The target is an EF-hand domain-containing protein from Rhizobiaceae, or possibly one domain of it. Its binding site consists mostly of strands, which offer backbone edges for hydrogen bonding and hydrophobic side chains for packing.

Target sequence: MSSLAILMAVAPSVASAQQPLLSDPEIYEKDHYRKECPGVLFGDGFIKRFDVNNDGLIDAVVNHGEMTCKGQKGIGCTEEGCPNNFYLQVKEGGYFMIATAQIYGYDFVKRFGNMVFVFKMHPKYCNRTEKPDCEMTVRIRGAQMVTISKK

Starting minibinder, 73 residues: QYVREFFRVEGGKAKQSISFFGDPPLLTLVKSSARKVGDRYEVDLELRDASGKIHRVRLRAETKYFVVNIDLN

The two are predicted to dock like this:
């Protein structure tokens, strides 16, 4: 009886592709969705470019609610809102996704000397079953999105 | 299903960078190591999917930020 070397199968592995940082989140996202939905249309609000962490580099927010696929507005949208992807430009060059949020929308506003995001989210993310919607305030500190409050 | 996960090298390890506001991530980082070799980083990851299956990945990253693409078929 010598089954001691039973499973030197170290681990199932899935081939993965290493990728450099993104040169442009808009190109990256549009190329992806043109394949997923041939003939997809991108609205004016599909990407917004502004400095989110006050480091002098322009960042990007991509809103999947601003796509139209076969007449249906939104890709990945549910009763909980639409995906929004948040990309930070880094000083090493390129863009890096730091957050994704399933939201109805957001504002980027000043609170007590800091720029913050205010997400409008499904009530369940504030432990409610019904309105009002959950308002989640977050701040980007360096390359990290930090929740300040929710109500 | 095709999943992209974003990481950064920090303190001899890789950390999952993305904050999720909504559904939890499809993959959870269980174990990692990273070391700088010349101008690059040699990275080992152990990622658990929703079924509990472990995906082990070895890669070389050109910067301390990198993307892993995994087909969950």
């Amino acid at each position: 009886m010598s089954s001691l070397a039973i499973l030197m199968a170290v681990a199932p592995s899935v081939a993965s592709a290493q990728q450099p940082l993104l040169s442009d989140p808009e190109i990256y996202e549009k190329d992806h969705y043109r394949k997923e939905c041939p003939g997809v249309l991108f609205g004016d609000g599909f990407i917004k470019r502004f400095d989110v962490n006050n480091d002098g580099l322009i960042d990007a927010v991509v809103n999947h609610g601003e796509m139209t696929c076969k007449g249906q507005k939104g890709i990945g949208c549910t009763e909980e809102g639409c995906p929004n992807n948040f990309y930070l430009q880094v000083k090493e060059g390129g863009y890096f996704m730091i957050a994704t949020a399933q939201i109805y929308g957001y504002d980027f506003v000043k609170r007590f000397g800091n720029m913050v995001f205010v997400f409008k989210m499904h009530p369940k993310y504030c432990n409610r079953t019904e309105k009002p919607d959950c308002e989640m305030t977050v701040r980007i500190r360096g390359a990290q999105m930090v929740t300040i409050s929710k109500k | 299903q095709y999943v992209r996960e974003f990481f950064r090298v920090e303190g001899g390890k890789a950390k999952q960078s993305i904050s999720f506001f909504g559904d939890p991530p499809l993959l959870t980082l269980v174990k990692s190591s990273a070391r700088k070799v010349g101008d690059r980083y040699e990275v080992d990851l152990e990622l658990r999917d929703a079924s509990g299956k472990i995906h082990r990945v070895r890669l070389r990253a050109e910067t301390k930020y990198f993307v892993v693409n995994i087909d969950l078929n």

At the start, binder S19 and F21 pair with the backbone of target I98, T100 and Q102, while binder F6 and Y65 lie against target F96. All structures and binding outcomes here are computed, not measured. Each step makes one or more replacements in the running best and is compared with it.

## Step 1: S19→K

What does S19→K do to binding? Nothing notable is predicted, so the starting design remains the running best. Binder position 19 bonds to target I98 and T100 through its backbone, which lysine can supply just as serine does.

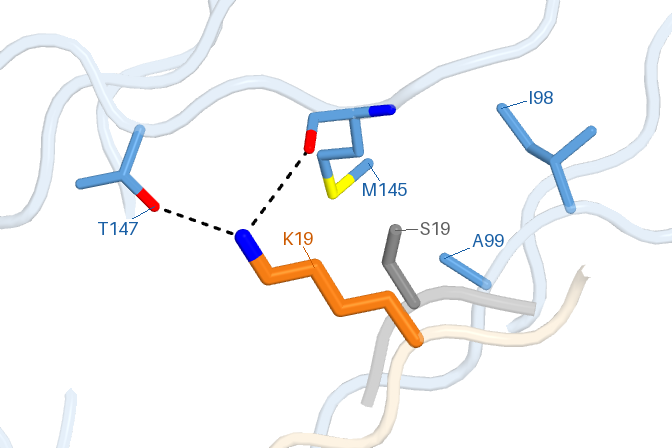
S19→K near target I98, A99 and M145, with the old side chain gray, the new one orange and target residues blue. The close-ups each come from a single predicted structure, whose polar contacts are dashed; the description keeps to bonds found in a majority of the models.

## Step 2: F6→Y

What is the expected effect of F6→Y? It is expected to enhance binding greatly, and it is carried forward. Tyrosine keeps the ring against target F96 and M97 and adds a hydroxyl. Elsewhere, binder S17 gains a hydrogen bond to the target M97 backbone and binder F21 reaches target A99 and M121, though binder R4 leaves target Y28. The benefit may come from this wider reseating.

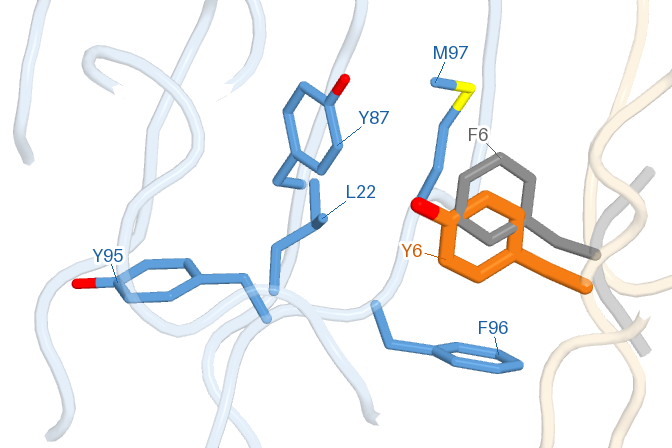
F6→Y beside target Y87, F96 and M97.

## Step 3: Y6→F + N69→S

Does Y6→F + N69→S weaken or strengthen the association? It weakens it in the prediction, and the pair is dropped. Phenylalanine still meets target F96 and M97, now with L22, while binder position 69 trades contact with target Q19 for a backbone bond to target S16. Losing the hydroxyl is a plausible cost given step 2, but serine's share is unknown.

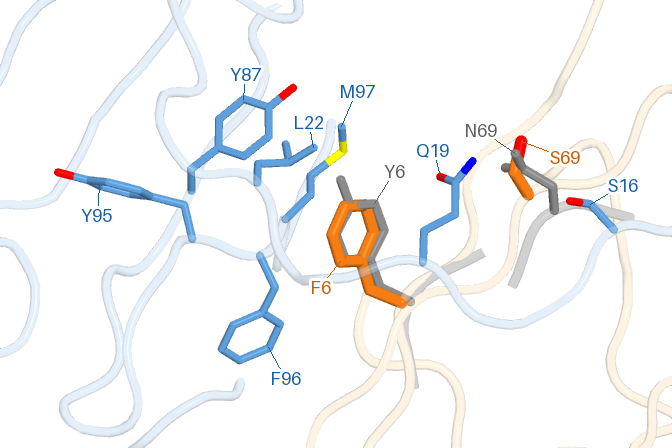
Y6→F + N69→S with target S16, Q19, F96 and M97.

## Step 4: F66→S

Does F66→S strengthen binding? Yes, predicted binding improves, and serine joins the running best. Both residues only graze target Q18 and F96, so direct contacts explain little. Removing the bulky ring may let other parts settle: binder R4 regains target Y28, and binder R8 touches target A143 and bonds to its backbone.

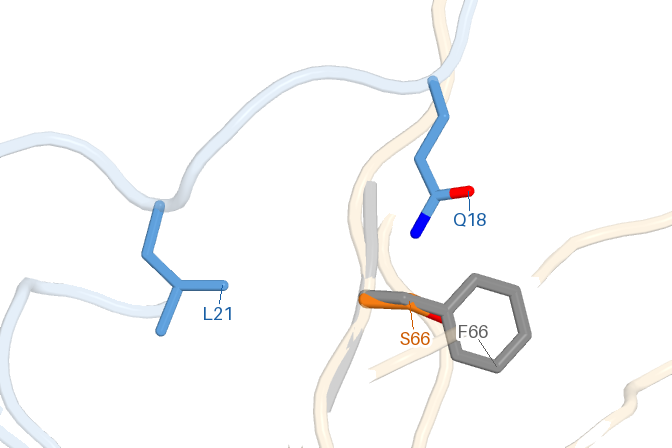
F66→S near target Q18 and L21.

## Step 5: L59→F

Is the L59→F variant at least as good as the running best? No, its computed binding falls short, so leucine stays. Leucine rests against target Q18, whereas phenylalanine scarcely reaches it. Binder R60 and V68 also lose their hold on that glutamine, and binder V57 leaves target S16, suggesting that the rigid ring disturbs the local fit.

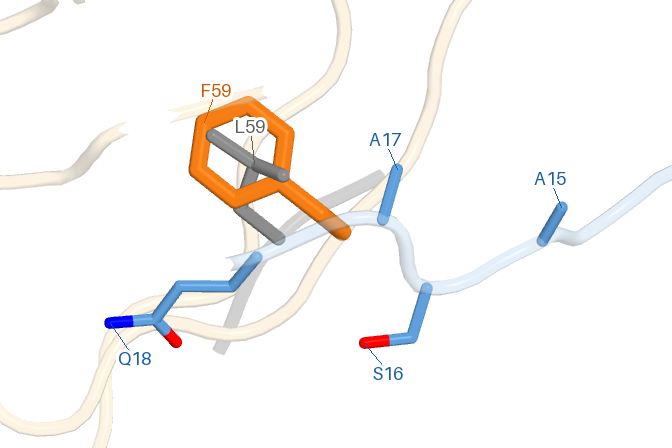
L59→F alongside target A15 through Q18.

## Step 6: G22→E + A61→V

With G22→E + A61→V, is binding tightened or loosened? It is loosened sharply in the model, and neither is kept. Where glycine made little contact, glutamate forms a salt bridge with target K124 but also approaches the negative charge of target E80. Valine, like alanine, only brushes target Q18. Repulsion, lost loop flexibility or added bulk at binder position 61 could each contribute.

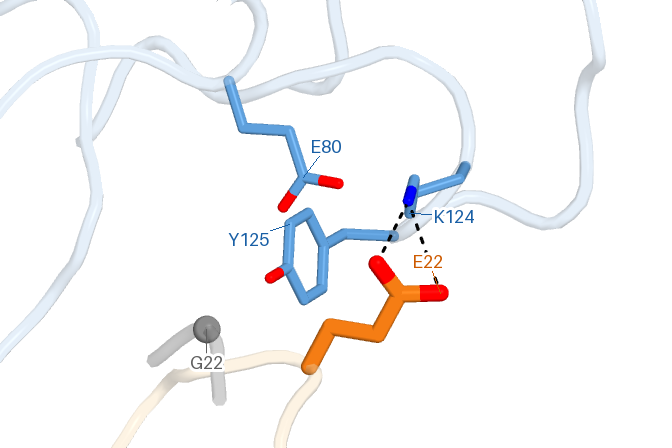
G22→E near target E80, K124 and Y125, with the old binder laid onto the new pose.

## Step 7: S17→V + F20→N

What does S17→V + F20→N do to binding? It severely weakens predicted binding, and the running best stands. The variant cannot be placed reliably on the target, so only the old contacts offer clues. Valine lacks the hydroxyl with which serine bonded to the target M97 backbone, and asparagine replaces a ring that lay against target T100. Their effects cannot be separated here.

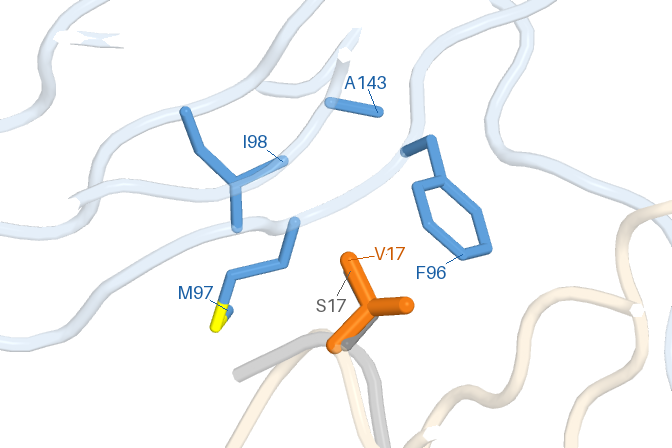
S17→V near target F96, M97 and I98, with the variant laid onto the earlier design's pose.

## Step 8: V67→A + N69→D

What should we expect from V67→A + N69→D? Binding is expected to improve, and both replacements are carried forward. Alanine keeps the backbone bond to target Q19 but gives up target L21, which binder Y6 now touches. Aspartate keeps the backbone bond to target A17 and adds a hydrogen bond to target Q19, whose amide suits a carboxylate. Either the freed space or the new bond may help.

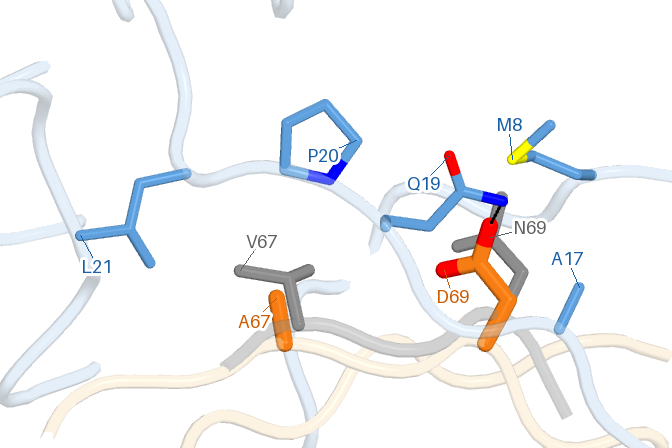
V67→A + N69→D with target A17, Q19 and L21.

## Step 9: A67→N

Does A67→N weaken or strengthen the association? It greatly weakens the modelled association, so alanine remains. Asparagine adds hydrogen bonds to the backbone of target Q19 and P20, yet binder Y6 loses target L21 and binder D69 no longer nestles against target Q19. The new bonds probably fail to repay the disturbed packing and the cost of stripping water from an amide.

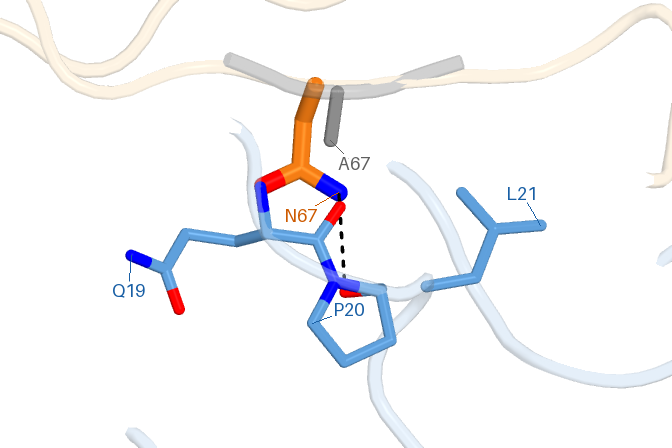
A67→N beside target Q19, P20 and L21.

## Step 10: Y6→V + F20→S

Does Y6→V + F20→S strengthen binding? No, predicted binding is far weaker, and the pair is set aside. No trustworthy arrangement of the complex emerges. Two rings disappear together, one from target L21, F96 and M97 and the other from target T100. Valine is probably too short to cover tyrosine's patch, although serine may also carry a cost.

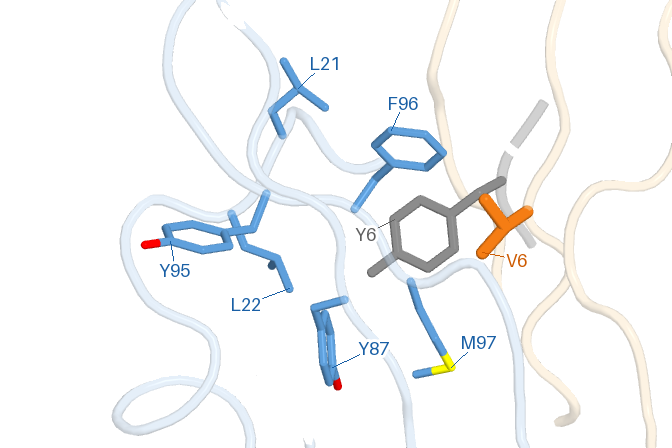
Y6→V with target L21, F96 and M97.

## Step 11: A67→Y

Does A67→Y clear the bar set by the running best? No, it is predicted to fall far short and is dropped. Tyrosine reaches target L21, but the binder shifts and this position loses its backbone bond to target Q19. Binder Y6 also parts from target L21. Together with step 9, this suggests little room for a large side chain at binder position 67.

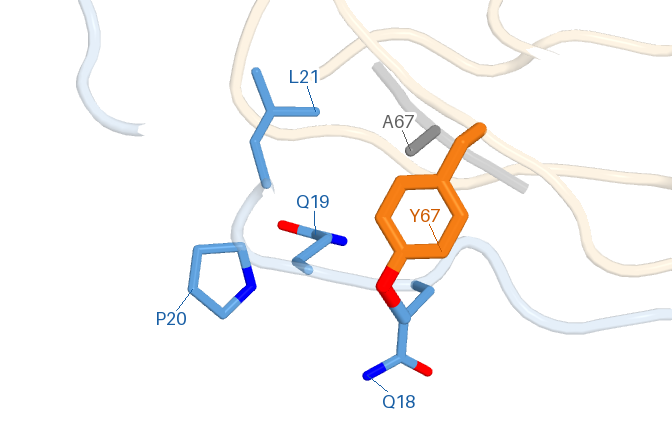
A67→Y alongside target Q18 through L21.

## Step 12: F20→L

With F20→L, is binding tightened or loosened? Seemingly neither, by the prediction, so phenylalanine stays. The ring leaned on target T100, whereas leucine pairs with the backbone of target T100 and Q102 and touches target A101 and F119. Binder I18 now pairs with target I98 and T100. The strand appears to slip by one residue into a comparable arrangement.

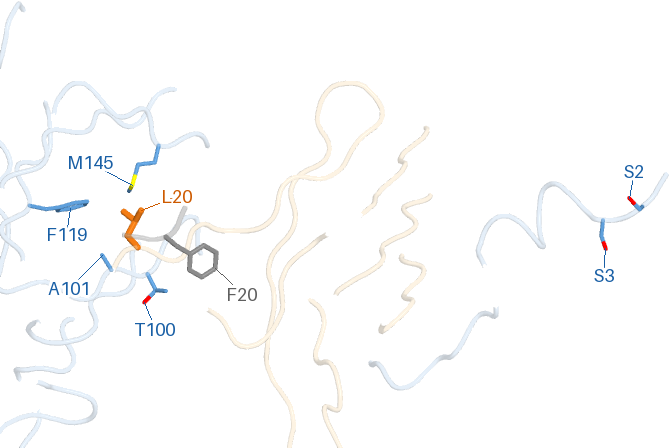
F20→L near target T100, A101 and F119.

## Step 13: Y65→F

What does Y65→F do to binding? Computed binding holds steady, and the running best is unchanged. Both rings sit against target L21, V90, E92 and F96, so the hydroxyl seems dispensable here. Binder D71 loses its contact with target A15 while binder V68 gains target S16, with no evident net effect.

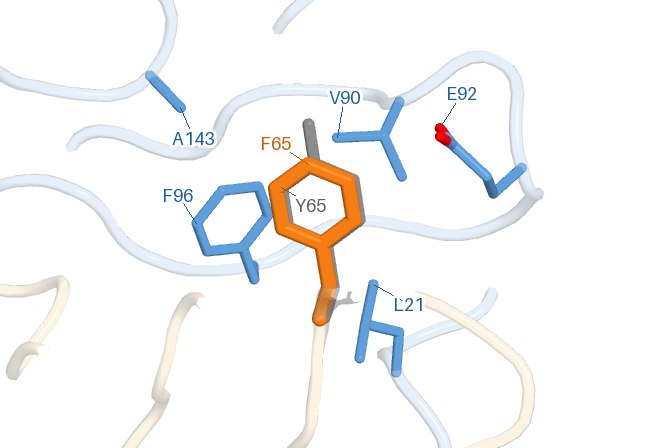
Y65→F among target L21, V90, E92 and F96.

## Step 14: S19→N

What effect is expected from S19→N? Essentially none on predicted binding, so serine is retained. Asparagine preserves the strand pairing with target I98 and T100, and its amide takes over serine's hydrogen bond to the target M145 backbone. One small polar side chain appears to stand in for another.

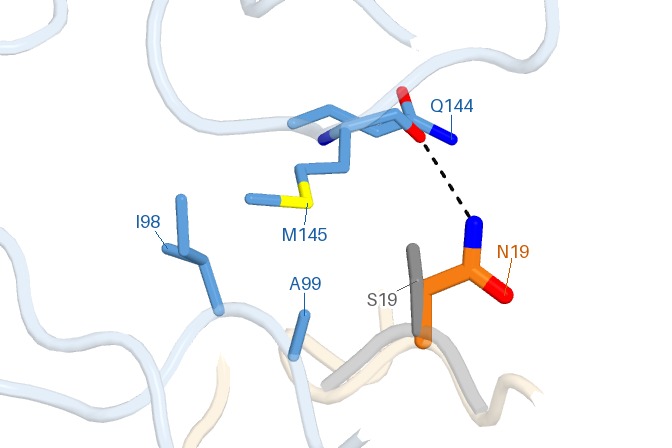
S19→N near target I98, Q144 and M145.

## Step 15: F20→H + D23→Q

Does F20→H + D23→Q weaken or strengthen the association? It does neither in the model, and the pair is not kept. Histidine maintains the contact with target T100. Glutamine removes a like charge near target E80 and hydrogen-bonds to target Q102, while the binder G22 backbone bonds to target Y125. These favorable-looking contacts do not explain the flat result.

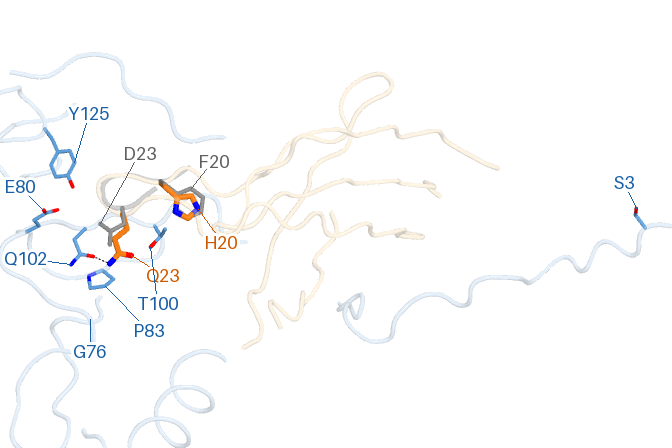
F20→H + D23→Q with target E80, T100, Q102 and Y125.

## Step 16: S19→L + D23→Q

Does S19→L + D23→Q strengthen binding? No, predicted binding stays about the same, and the running best holds. Leucine keeps the strand pairing and exchanges serine's hydrogen bond to target M145 for hydrophobic contact with it. Glutamine again bonds to target Q102, while binder F21 loses target M121. These changes may offset one another or simply matter little.

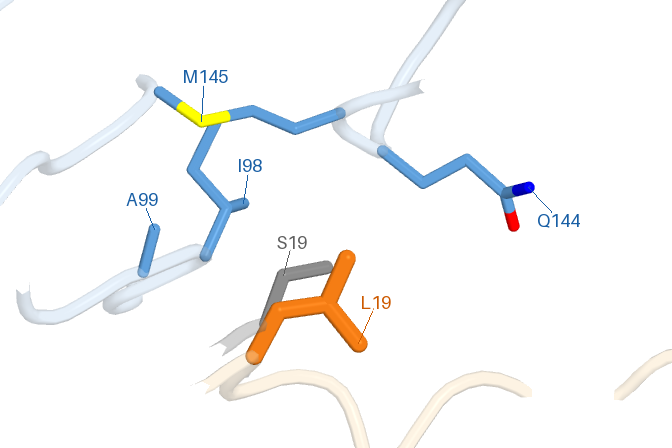
S19→L beside target I98, A99 and M145.

## The best design and what the target wants

The best design overall comes from step 8. It carries F6→Y + F66→S + V67→A + N69→D and is predicted to bind far better than the start, with a confidently modelled interface.

Final sequence: QYVREYFRVEGGKAKQSISFFGDPPLLTLVKSSARKVGDRYEVDLELRDASGKIHRVRLRAETKYSAVDIDLN

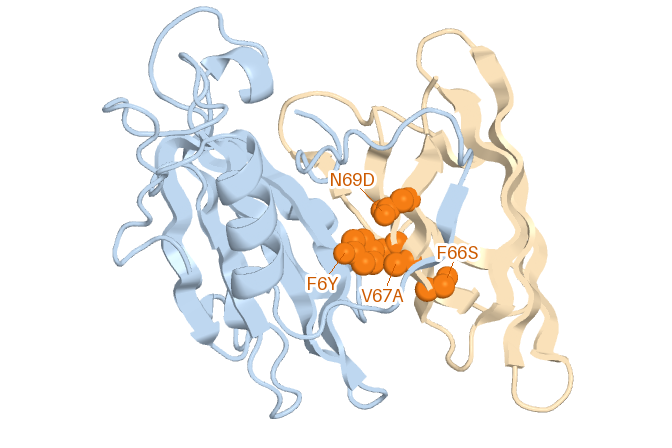
The whole final complex, with the target pale blue, the binder pale orange and side chains that differ from the start as orange spheres.

The predictions favor a binder that pairs with two target strands. Binder S19 and F21 run along target I98 to Q102, and binder A67, D69 and D71 bond to target Q19, A17 and A15, respectively.

Aromatic rings cover the adjoining hydrophobic surfaces. Binder position 6 favors tyrosine over phenylalanine against target F96 and M97, while position 65 accepts either. Binder F21 sits among target F119, M121, M136, V138 and M145, although no step tests it.

Elsewhere on the binder, the predictions favor leucine at 59 and serine at 66 over phenylalanine, and a small alanine at 67 together with aspartate at 69. Position 19 accepts charged, polar or hydrophobic side chains, and position 20 tolerates leucine, or histidine alongside glutamine at 23.

The predictions argue against asparagine or tyrosine at binder position 67. They also disfavor G22→E + A61→V, S17→V + F20→N, Y6→V + F20→S and, less strongly, Y6→F + N69→S, each judged only as a pair. An added hydrogen bond or salt bridge is no assurance of better predicted binding, so preserve the strand pairing and the packing around it first.